Student: The target is regulatory protein GemA: MPRQAASHRNAELAQIHIAKTQLGMEDDAYRNILWTIGRVRSSKDLDWAGRKRVLDHMRACGWKPERKRDPAGTALADDAQSRKIRAIWLALHDAGVVRNASEQSLLAYVKRQTGVAALDWLKMDQASKVIEALKRWAARSGVMLES

The starting minibinder is: MSRRERRRRLLREFLRRMRRVLRARGDEDAESDVEAPAMAAIETEDEDFLERYVETLFVMARKYARSERLYELLRRVLQ

Folding the sequences together gives this model.
Amino acid sequence: MPRQAASHRNAELAQIHIAKTQLGMEDDAYRNILWTIGRVRSSKDLDWAGRKRVLDHMRACGWKPERKRDPAGTALADDAQSRKIRAIWLALHDAGVVRNASEQSLLAYVKRQTGVAALDWLKMDQASKVIEALKRWAARSGVMLES
Amino acid sequence: MSRRERRRRLLREFLRRMRRVLRARGDEDAESDVEAPAMAAIETEDEDFLERYVETLFVMARKYARSERLYELLRRVLQ
């Protein structure tokens, strides 16, 4: 049982970190959850009950732990997807749909759509979802997109 | 060498390099946070869980180190 218990512990801790990442949770908010829910300052100190409580809290925040991932979806976005996102954003700005074309404004939109604060950290499936959301926005606004 | 043994060597090398980076930054909490998914990846026999652990390690490596060597190690784990 000790070896299986250690493997189970590592898997639960890994899921807590997966949840933190996928929810886009800031480090301060995460540490507050560890203290208020888990009664520890570091996740390594959580006992079995504490890990369960923290994971349950992450699920209550909207984390979906049991979905299988498409292998292509686990890879980070390539340069073409990043360029497409930026191109559509610029087209929306040129058409007057988006008032602010700054990088910071684009990143705020991306964070709202995906929970990820930087284009360099988007996965391929997240980047695809952003592209589709931007295309639909352009369509609703009558903006014609090139390639 | 079996795929599991090669994978374990790659993940241990990744963890060693990440620890060095995080110790240089003085970030003990980040060091501990990287350790759990790395050890889970070393121990798992489930390919779906392996992919999820490696994805999290990729995000951490990009956040803290931005090192192509670290990314290459993780890509090799999935091969």

Tutor: Every structure and binding effect here comes from computation rather than measurement.

Student: In the binder, Thr56 rests against the target's His17. How does T56V affect affinity?

Tutor: No discernible effect is predicted, so threonine stays. Valine touches the target's Ile18 as well as His17, but binder Glu68 comes near target Asp79. Repulsion between those acids might offset the added hydrophobic contact.

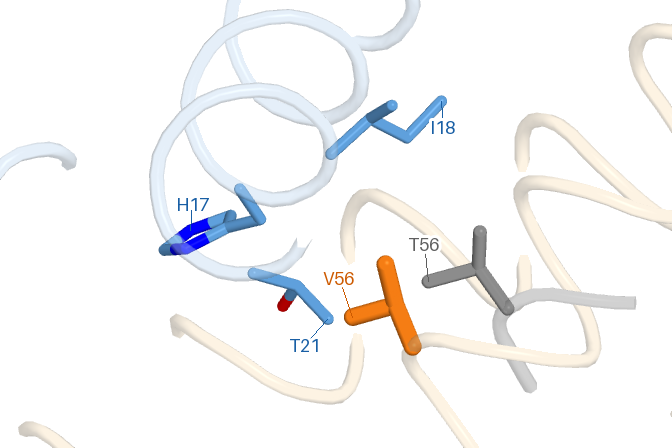
T56V, with the old side chain in gray, the new in orange, and target His17, Ile18 and Thr21 in blue. Dashes in these pictures mark polar contacts in a single prediction; only those that persist from model to model count as bonds in the text.

Student: Consider M60I, at a methionine that also lies against target His17. Does it raise, lower or preserve binding?

Tutor: It lowers predicted binding, and the mutant cannot be placed reliably on the target. Isoleucine is shorter and branches near the backbone, so it may lack methionine's flexible reach.

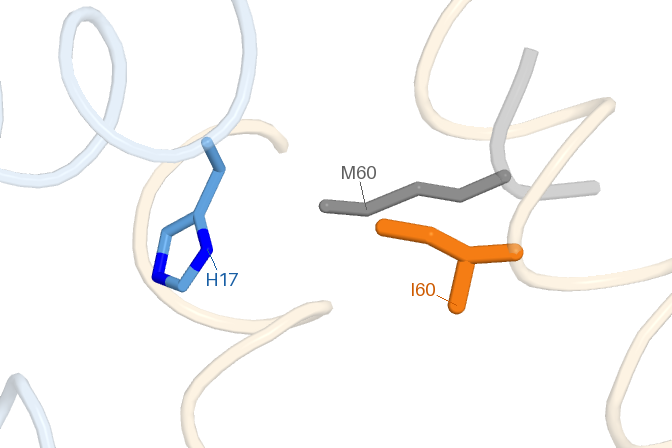
M60I beside the target's His17.

Student: Binder Asp33 touches that histidine too. Is D33L likely to make the binder stickier?

Tutor: No, likely less sticky, with no dependable bound structure. Leucine has a similar shape but cannot form side-chain hydrogen bonds, which suggests this spot needs a polar group.

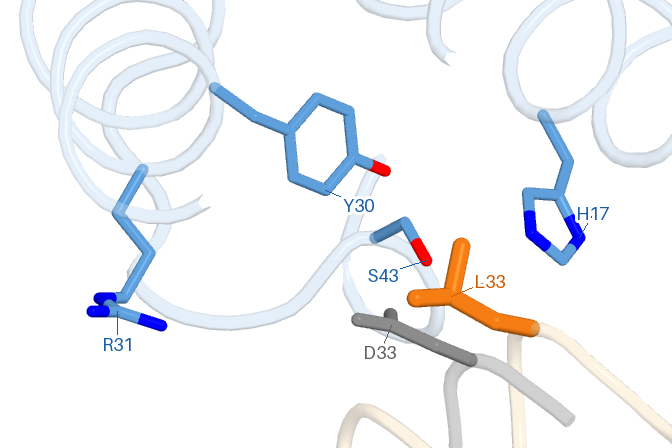
D33L among target His17, Tyr30, Arg31 and Ser43.

Student: Evaluate D33L/P37Y/E43T/K63W. The first three positions touch target His17, Ala14 and Ser7, respectively, while Lys63 forms a salt bridge with target Asp27, near Lys20.

Tutor: Computed affinity decreases, and the binding arrangement is uncertain. Losing the salt bridge or adding bulky rings could hurt, but D33L is already unfavorable alone.

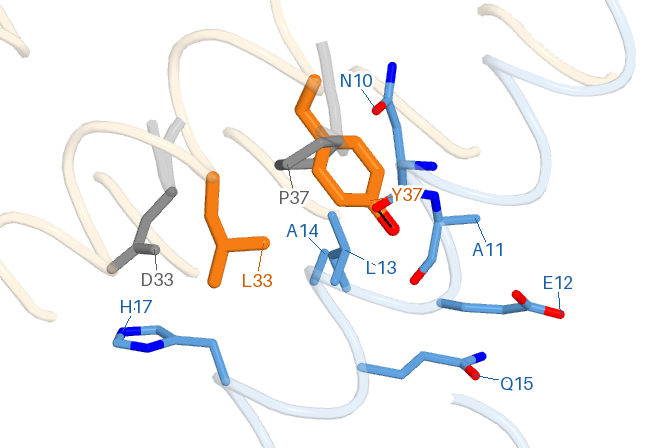
P37Y and D33L near target Asn10, Leu13, Ala14 and His17.

Student: What does D48Y/R52Q do to binding? Binder Asp48 contacts target Lys68, and Arg52 lies against target Ile18 and Pro65, hydrogen bonding to the proline's backbone.

Tutor: It raises predicted binding, and this mutant becomes the working design. The binder shifts, with Gln52 hydrogen bonding to target Gln22 and Tyr48 grazing target Pro65, Glu66 and Arg67. Binder Glu55 loses its salt bridge to target Arg69. Pairing the two glutamine amides may help, though neither mutation can be credited separately.

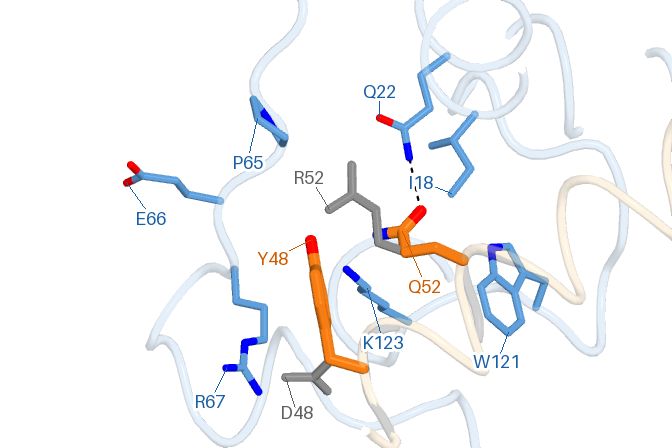
R52Q and D48Y near target Ile18, Gln22, Pro65, Glu66 and Arg67, with the old binder overlaid on the new pose.

Student: Binder Pro37 sits against target Ala14. Is P37V likely to make it stickier?

Tutor: Yes, likely stickier, and the mutation is kept. The binder repositions, and valine touches both Ala14 and His17 of the target. Proline lacks the backbone NH that a helix uses for hydrogen bonding, so replacing it may steady the binder's second helix while improving the fit.

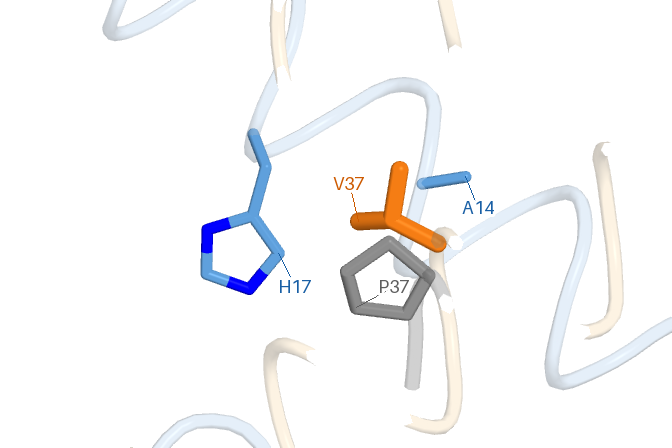
P37V beside target Ala14 and His17.

Student: How does D33Q/A40N/E43T/R62V affect affinity? Binder Asp33 now hydrogen bonds to target His17 and Ser43, and Glu43 to target Ser7. Ala40 skims target Asn10, Ala11 and Ala14, while Arg62 has no lasting contact.

Tutor: Predicted affinity falls sharply, and no trustworthy complex emerges. Disturbing the aspartate's hydrogen bonds is one plausible cause, consistent with D33L, but the other mutations may contribute.

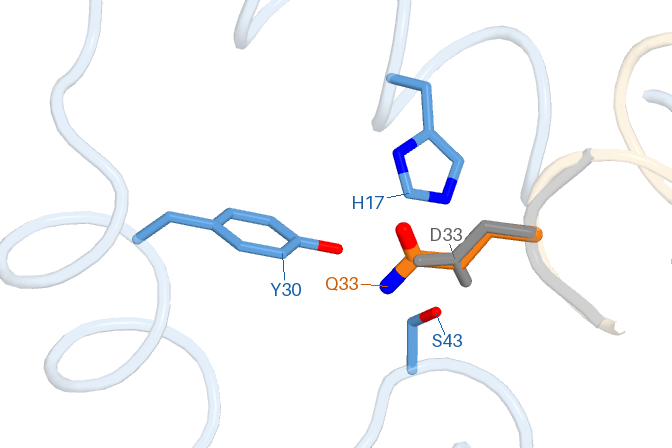
D33Q overlaid on the earlier pose, near target His17, Tyr30 and Ser43.

Student: Consider R75Y in the binder's fourth helix, where arginine touches target Asp120. What happens to binding?

Tutor: Modelled binding weakens. Tyrosine finds no consistent partner, the binder moves, and its Phe58 loses contact with target Trp121. A long, positive side chain may suit the neighborhood of that aspartate better.

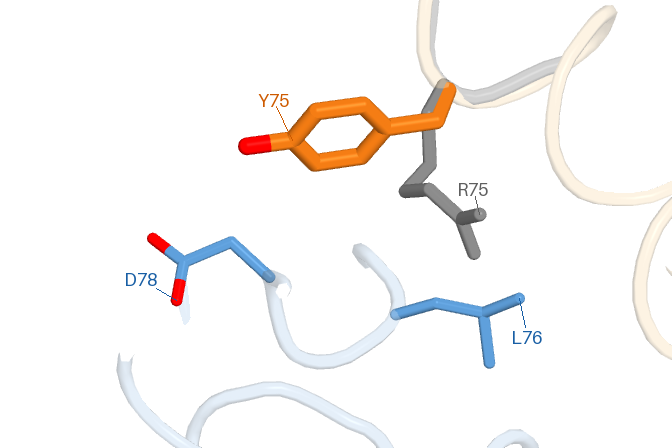
R75Y near target Leu76 and Asp78, with the old binder overlaid on the new pose.

Student: Binder Glu55 now forms a salt bridge with target Lys123. Would E55R make it stickier?

Tutor: No, stickiness is predicted to be about the same, so glutamate stays. Arginine only brushes target Leu76, Trp121 and Lys123. Since reversing the charge is tolerated, that salt bridge probably contributes little.

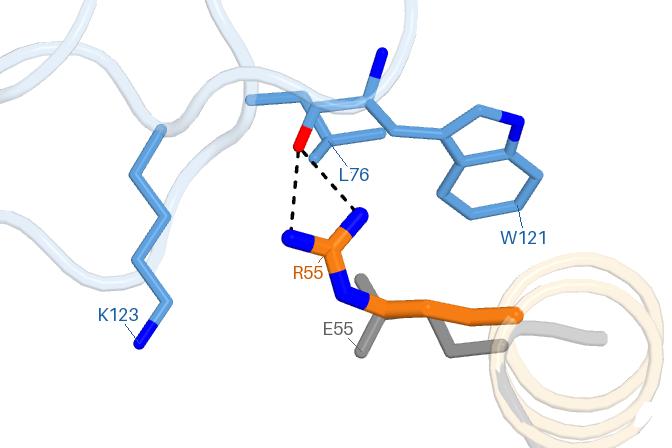
E55R near target Leu76, Trp121 and Lys123.

Student: Evaluate A40K/E43D. Binder Ala40 lightly contacts target Asn10, Ala11 and Ala14, and Glu43 hydrogen bonds to target Ser7.

Tutor: Computed affinity drops steeply, leaving the binder's placement unresolved. Lysine may be too large for the space facing the target helix, although this pair does not separate its effect from shortening the acid.

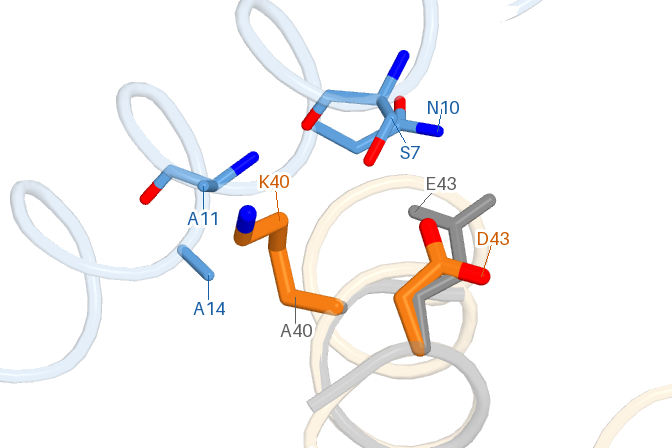
A40K and E43D overlaid on the earlier pose, near target Ser7, Asn10, Ala11 and Ala14.

Student: Does V37W/Y48R/F49M/L74F raise, lower or preserve binding? Val37 meets target Ala14 and His17. Tyr48 lies along target Glu66 and Arg67, hydrogen bonding to the latter's backbone. Phe49 grazes target Gln15, and Leu74 has no regular partner.

Tutor: It greatly lowers predicted binding, with no reliable structure to inspect. Tryptophan could overcrowd the valine's site, but that is a guess among several simultaneous changes.

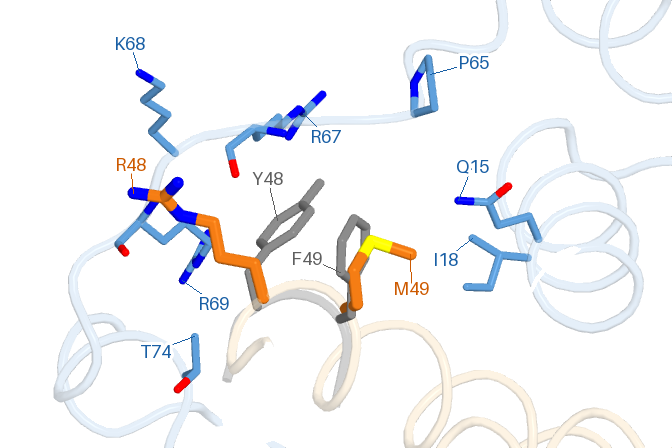
Y48R and F49M overlaid on the earlier pose, near target Gln15, Ile18, Pro65 and Arg67.

Student: Binder Thr56 still touches target His17. Is T56V likely to make the present working design stickier?

Tutor: Yes, it is predicted to be stickier, and valine is carried forward. It again touches target His17 and Ile18, while the binder shifts and its Met39 leaves target Asn10. Swapping a hydroxyl for a methyl plausibly suits the nonpolar isoleucine. The same mutation is neutral in the starting design, so its value seems to depend on the surrounding residues.

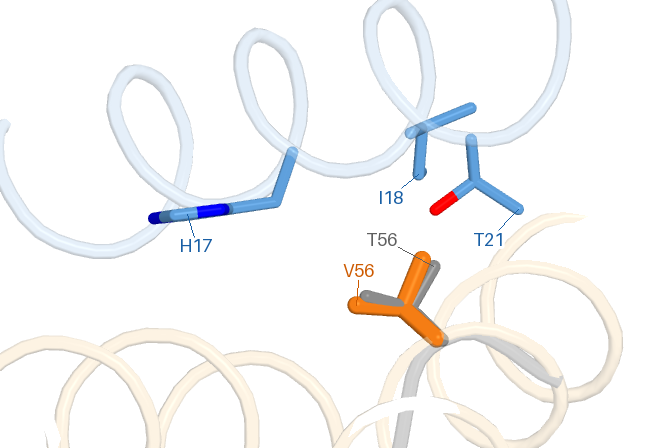
T56V near target His17, Ile18 and Thr21, with the old binder overlaid on the new pose.

Student: What is the effect of S32A/E55R on affinity? Ser32 rests against target Lys44, and Glu55 now lacks a stable contact.

Tutor: No discernible change is computed, and the pair is not kept. Ala32 still meets target Lys44, Arg55 touches target Lys123, and binder Met39 and Ala40 reach target Asn10. The serine hydroxyl looks dispensable, and extra contacts need not improve a design.

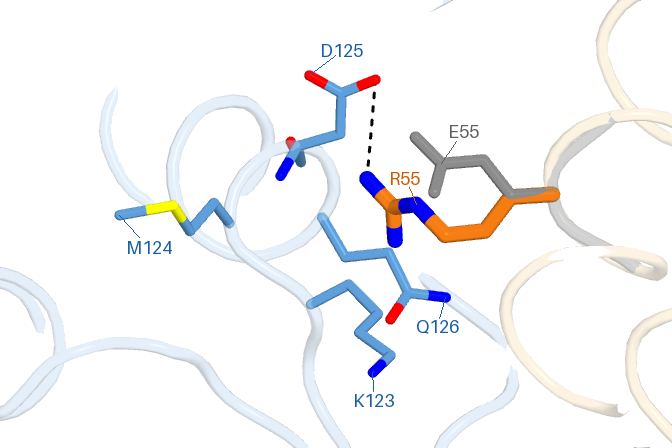
E55R near target Lys123, Met124, Asp125 and Gln126, with the old binder overlaid on the new pose.

Student: Consider A36Q/Y48H. Ala36 sits against target Leu13, and Tyr48 against target Glu66 and Arg67. How does binding respond?

Tutor: It is predicted to be much weaker. Gln36 touches target Leu13 and hydrogen bonds to target His17 and Ser43, while His48 has no lasting contact. The binder shifts, its Asp33 loses the bond to target His17, and its Val37 leaves target Ala14. Glutamine may be displacing more useful interactions made by its neighbors.

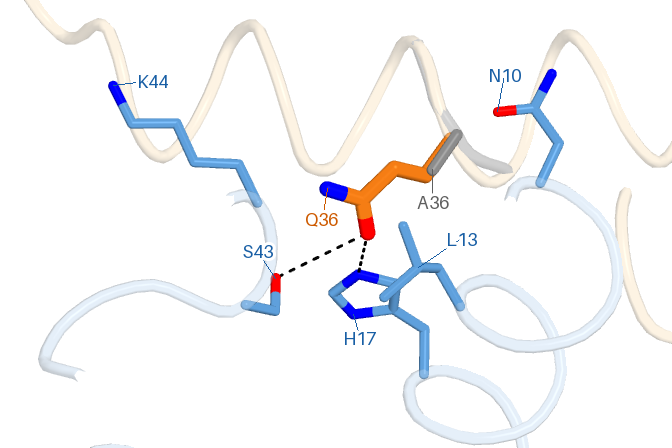
A36Q near target Leu13, His17 and Ser43, with the old binder overlaid on the new pose.

Student: Is D29W/A36M/V37P/Q52L likely to be stickier? Asp29 hydrogen bonds to target Ser42 and pairs with target Lys44. Ala36 touches target Leu13, Val37 meets target Ala14 and His17, and Gln52 engages target Ile18 and Gln22.

Tutor: No, it is expected to be far less sticky, and its docking is unclear. It removes polar partners, enlarges the alanine and returns proline to a helix. Any of these could be costly.

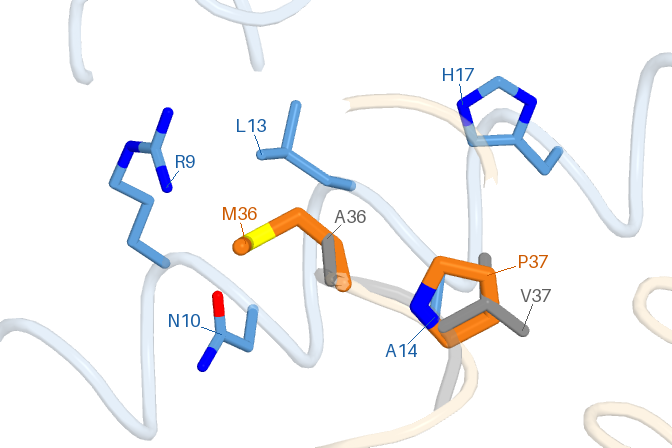
A36M and V37P overlaid on the earlier pose, near target Asn10, Leu13, Ala14 and His17.

Student: Evaluate A36G/V56L, where alanine contacts target Leu13 and valine contacts target His17 and Ile18.

Tutor: Predicted affinity decreases greatly, without a convincing bound arrangement. Glycine removes a contacting methyl and tends to loosen helices, while leucine may overfill the valine's space. Either or both could be responsible.

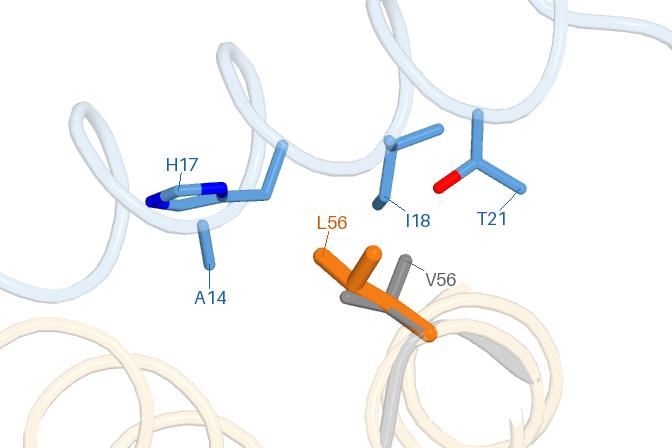
V56L overlaid on the earlier pose, near target Ala14, His17, Ile18 and Thr21.

Student: Does E43D/Y48D/F49L/E55R raise, lower or preserve binding? Glu43 hydrogen bonds to target Ser7, Tyr48 touches target Glu66 and Arg67, Phe49 skims target Gln15, and Glu55 has no steady partner.

Tutor: It raises predicted binding, and all four mutations enter the working design. The binder shifts, and Arg55 settles against target Leu76. The rest make only glancing contacts: Asp43 with target Ser7, Asp48 with target Lys68 and Arg69, and Leu49 with target Gln15. Aspartate may suit those basic neighbors, but the contacts do not clearly explain the gain. Tolerance of E43D here does make A40K the likelier problem in the earlier pair.

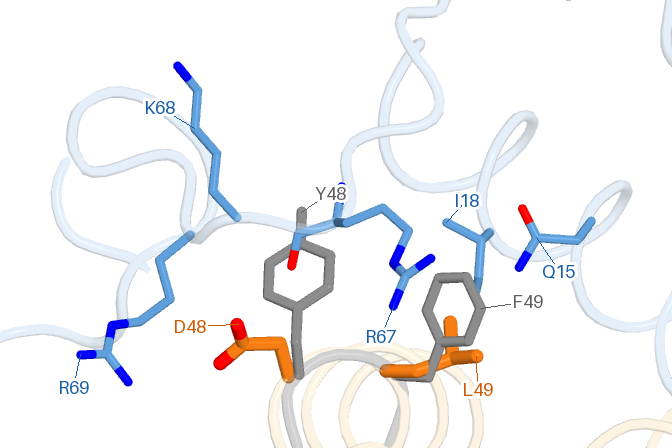
Y48D and F49L near target Gln15, Arg67, Lys68 and Arg69, with the old binder overlaid on the new pose.

Student: Would V37L/Q52N/V54I/R66Q make the binder stickier? Val37 touches target Ala14 and His17. Gln52 touches target Ile18 and hydrogen bonds to the target's Gln22 and Glu66 backbone. Val54 and Arg66 make no consistent contact.

Tutor: No, it is predicted to be much less sticky. Leu37 keeps valine's partners, Ile54 and Gln66 remain unengaged, and Asn52 retains its contacts except the bond to target Gln22. The binder shifts, bringing Ala36 to target Asn10 and Arg55 against the like-charged target Lys123, while Met60 leaves target His17. Asparagine may be too short, or leucine may push the helices out of position.

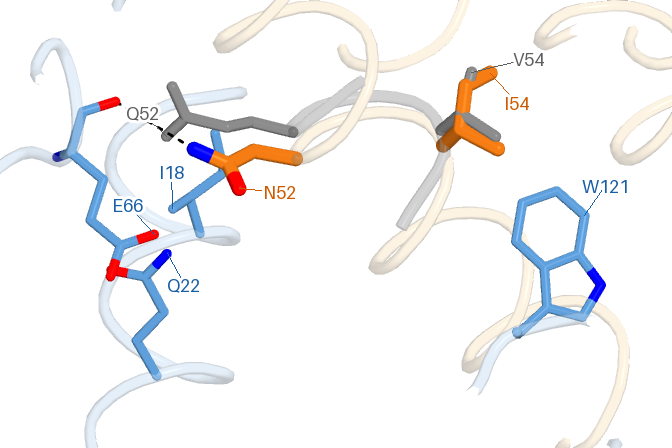
Q52N and V54I near target Ile18, Gln22, Glu66 and Trp121.

Student: Evaluate Q52S/K63L. Gln52 engages target Ile18, Gln22 and Glu66, while Lys63 forms a salt bridge with target Asp27, close to target Lys20.

Tutor: Computed affinity falls substantially. In a shifted pose, Ser52 touches target Ile18 and hydrogen bonds to target Glu66 but misses Gln22, and Leu63 has no stable contact. The lost polar links probably outweigh any relief from repulsion between the lysines.

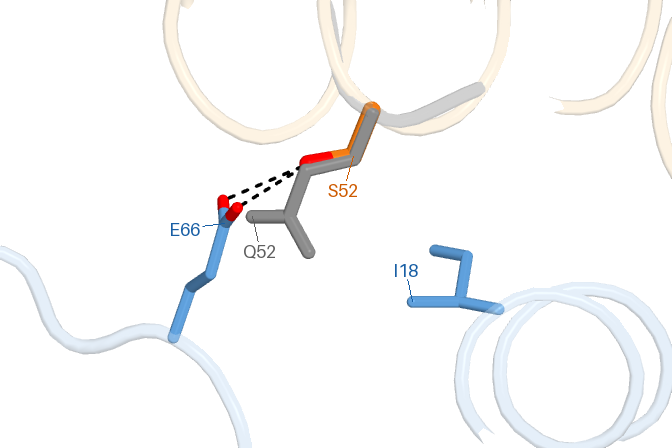
Q52S near target Ile18 and Glu66, with the old binder overlaid on the new pose.

Student: Which design is best overall?

Tutor: The working design carrying P37V/E43D/F49L/R52Q/E55R/T56V, with position 48 back at its original aspartate. It is predicted to bind far better than the start, with a confidently modelled interface.

Its sequence is: MSRRERRRRLLREFLRRMRRVLRARGDEDAESDVEAVAMAAIDTEDEDLLEQYVRVLFVMARKYARSERLYELLRRVLQ

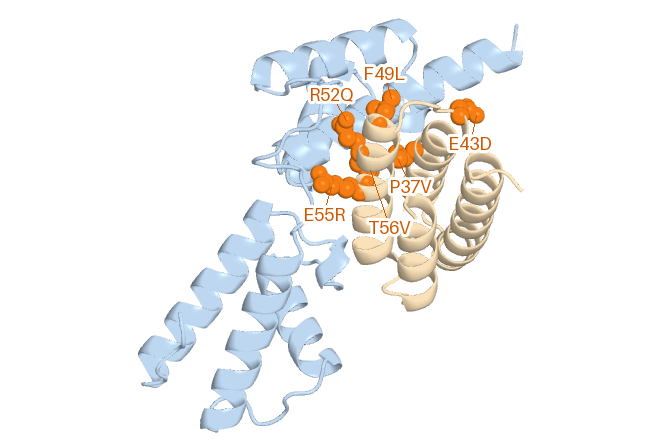
The whole final complex, with the target in pale blue, the binder in pale orange, and side chains that differ from the start as orange spheres.

Student: What does this target want from a binder?

Tutor: The predictions favor a snug, largely nonpolar surface against the target helix bearing Leu13, Ala14, His17 and Ile18. The binder supplies a small Ala36, compact valines at 37 and 56, the ring of Tyr53 against target Ala14 and Ile18, and a flexible Met60 reaching target His17.

Around that core, they favor polar side chains of suitable length and charge: Asp33 for target His17 and Ser43, Gln52 for target Gln22 and the Glu66 backbone, Asp29 for target Ser42 and Lys44, and Lys63 for target Asp27. Single mutations support the choices at binder positions 33, 37, 56 and 60, while the others rest on contacts or combined mutations. Binder positions 32, 48 and 55 appear more forgiving.

The predictions disfavor leucine at binder position 33, proline at 37, isoleucine at 60 and tyrosine at 75. More tentatively, they argue against shortening Gln52 or adding bulk at 36, 37, 40 and 56, where a close fit seems to matter more than a larger side chain.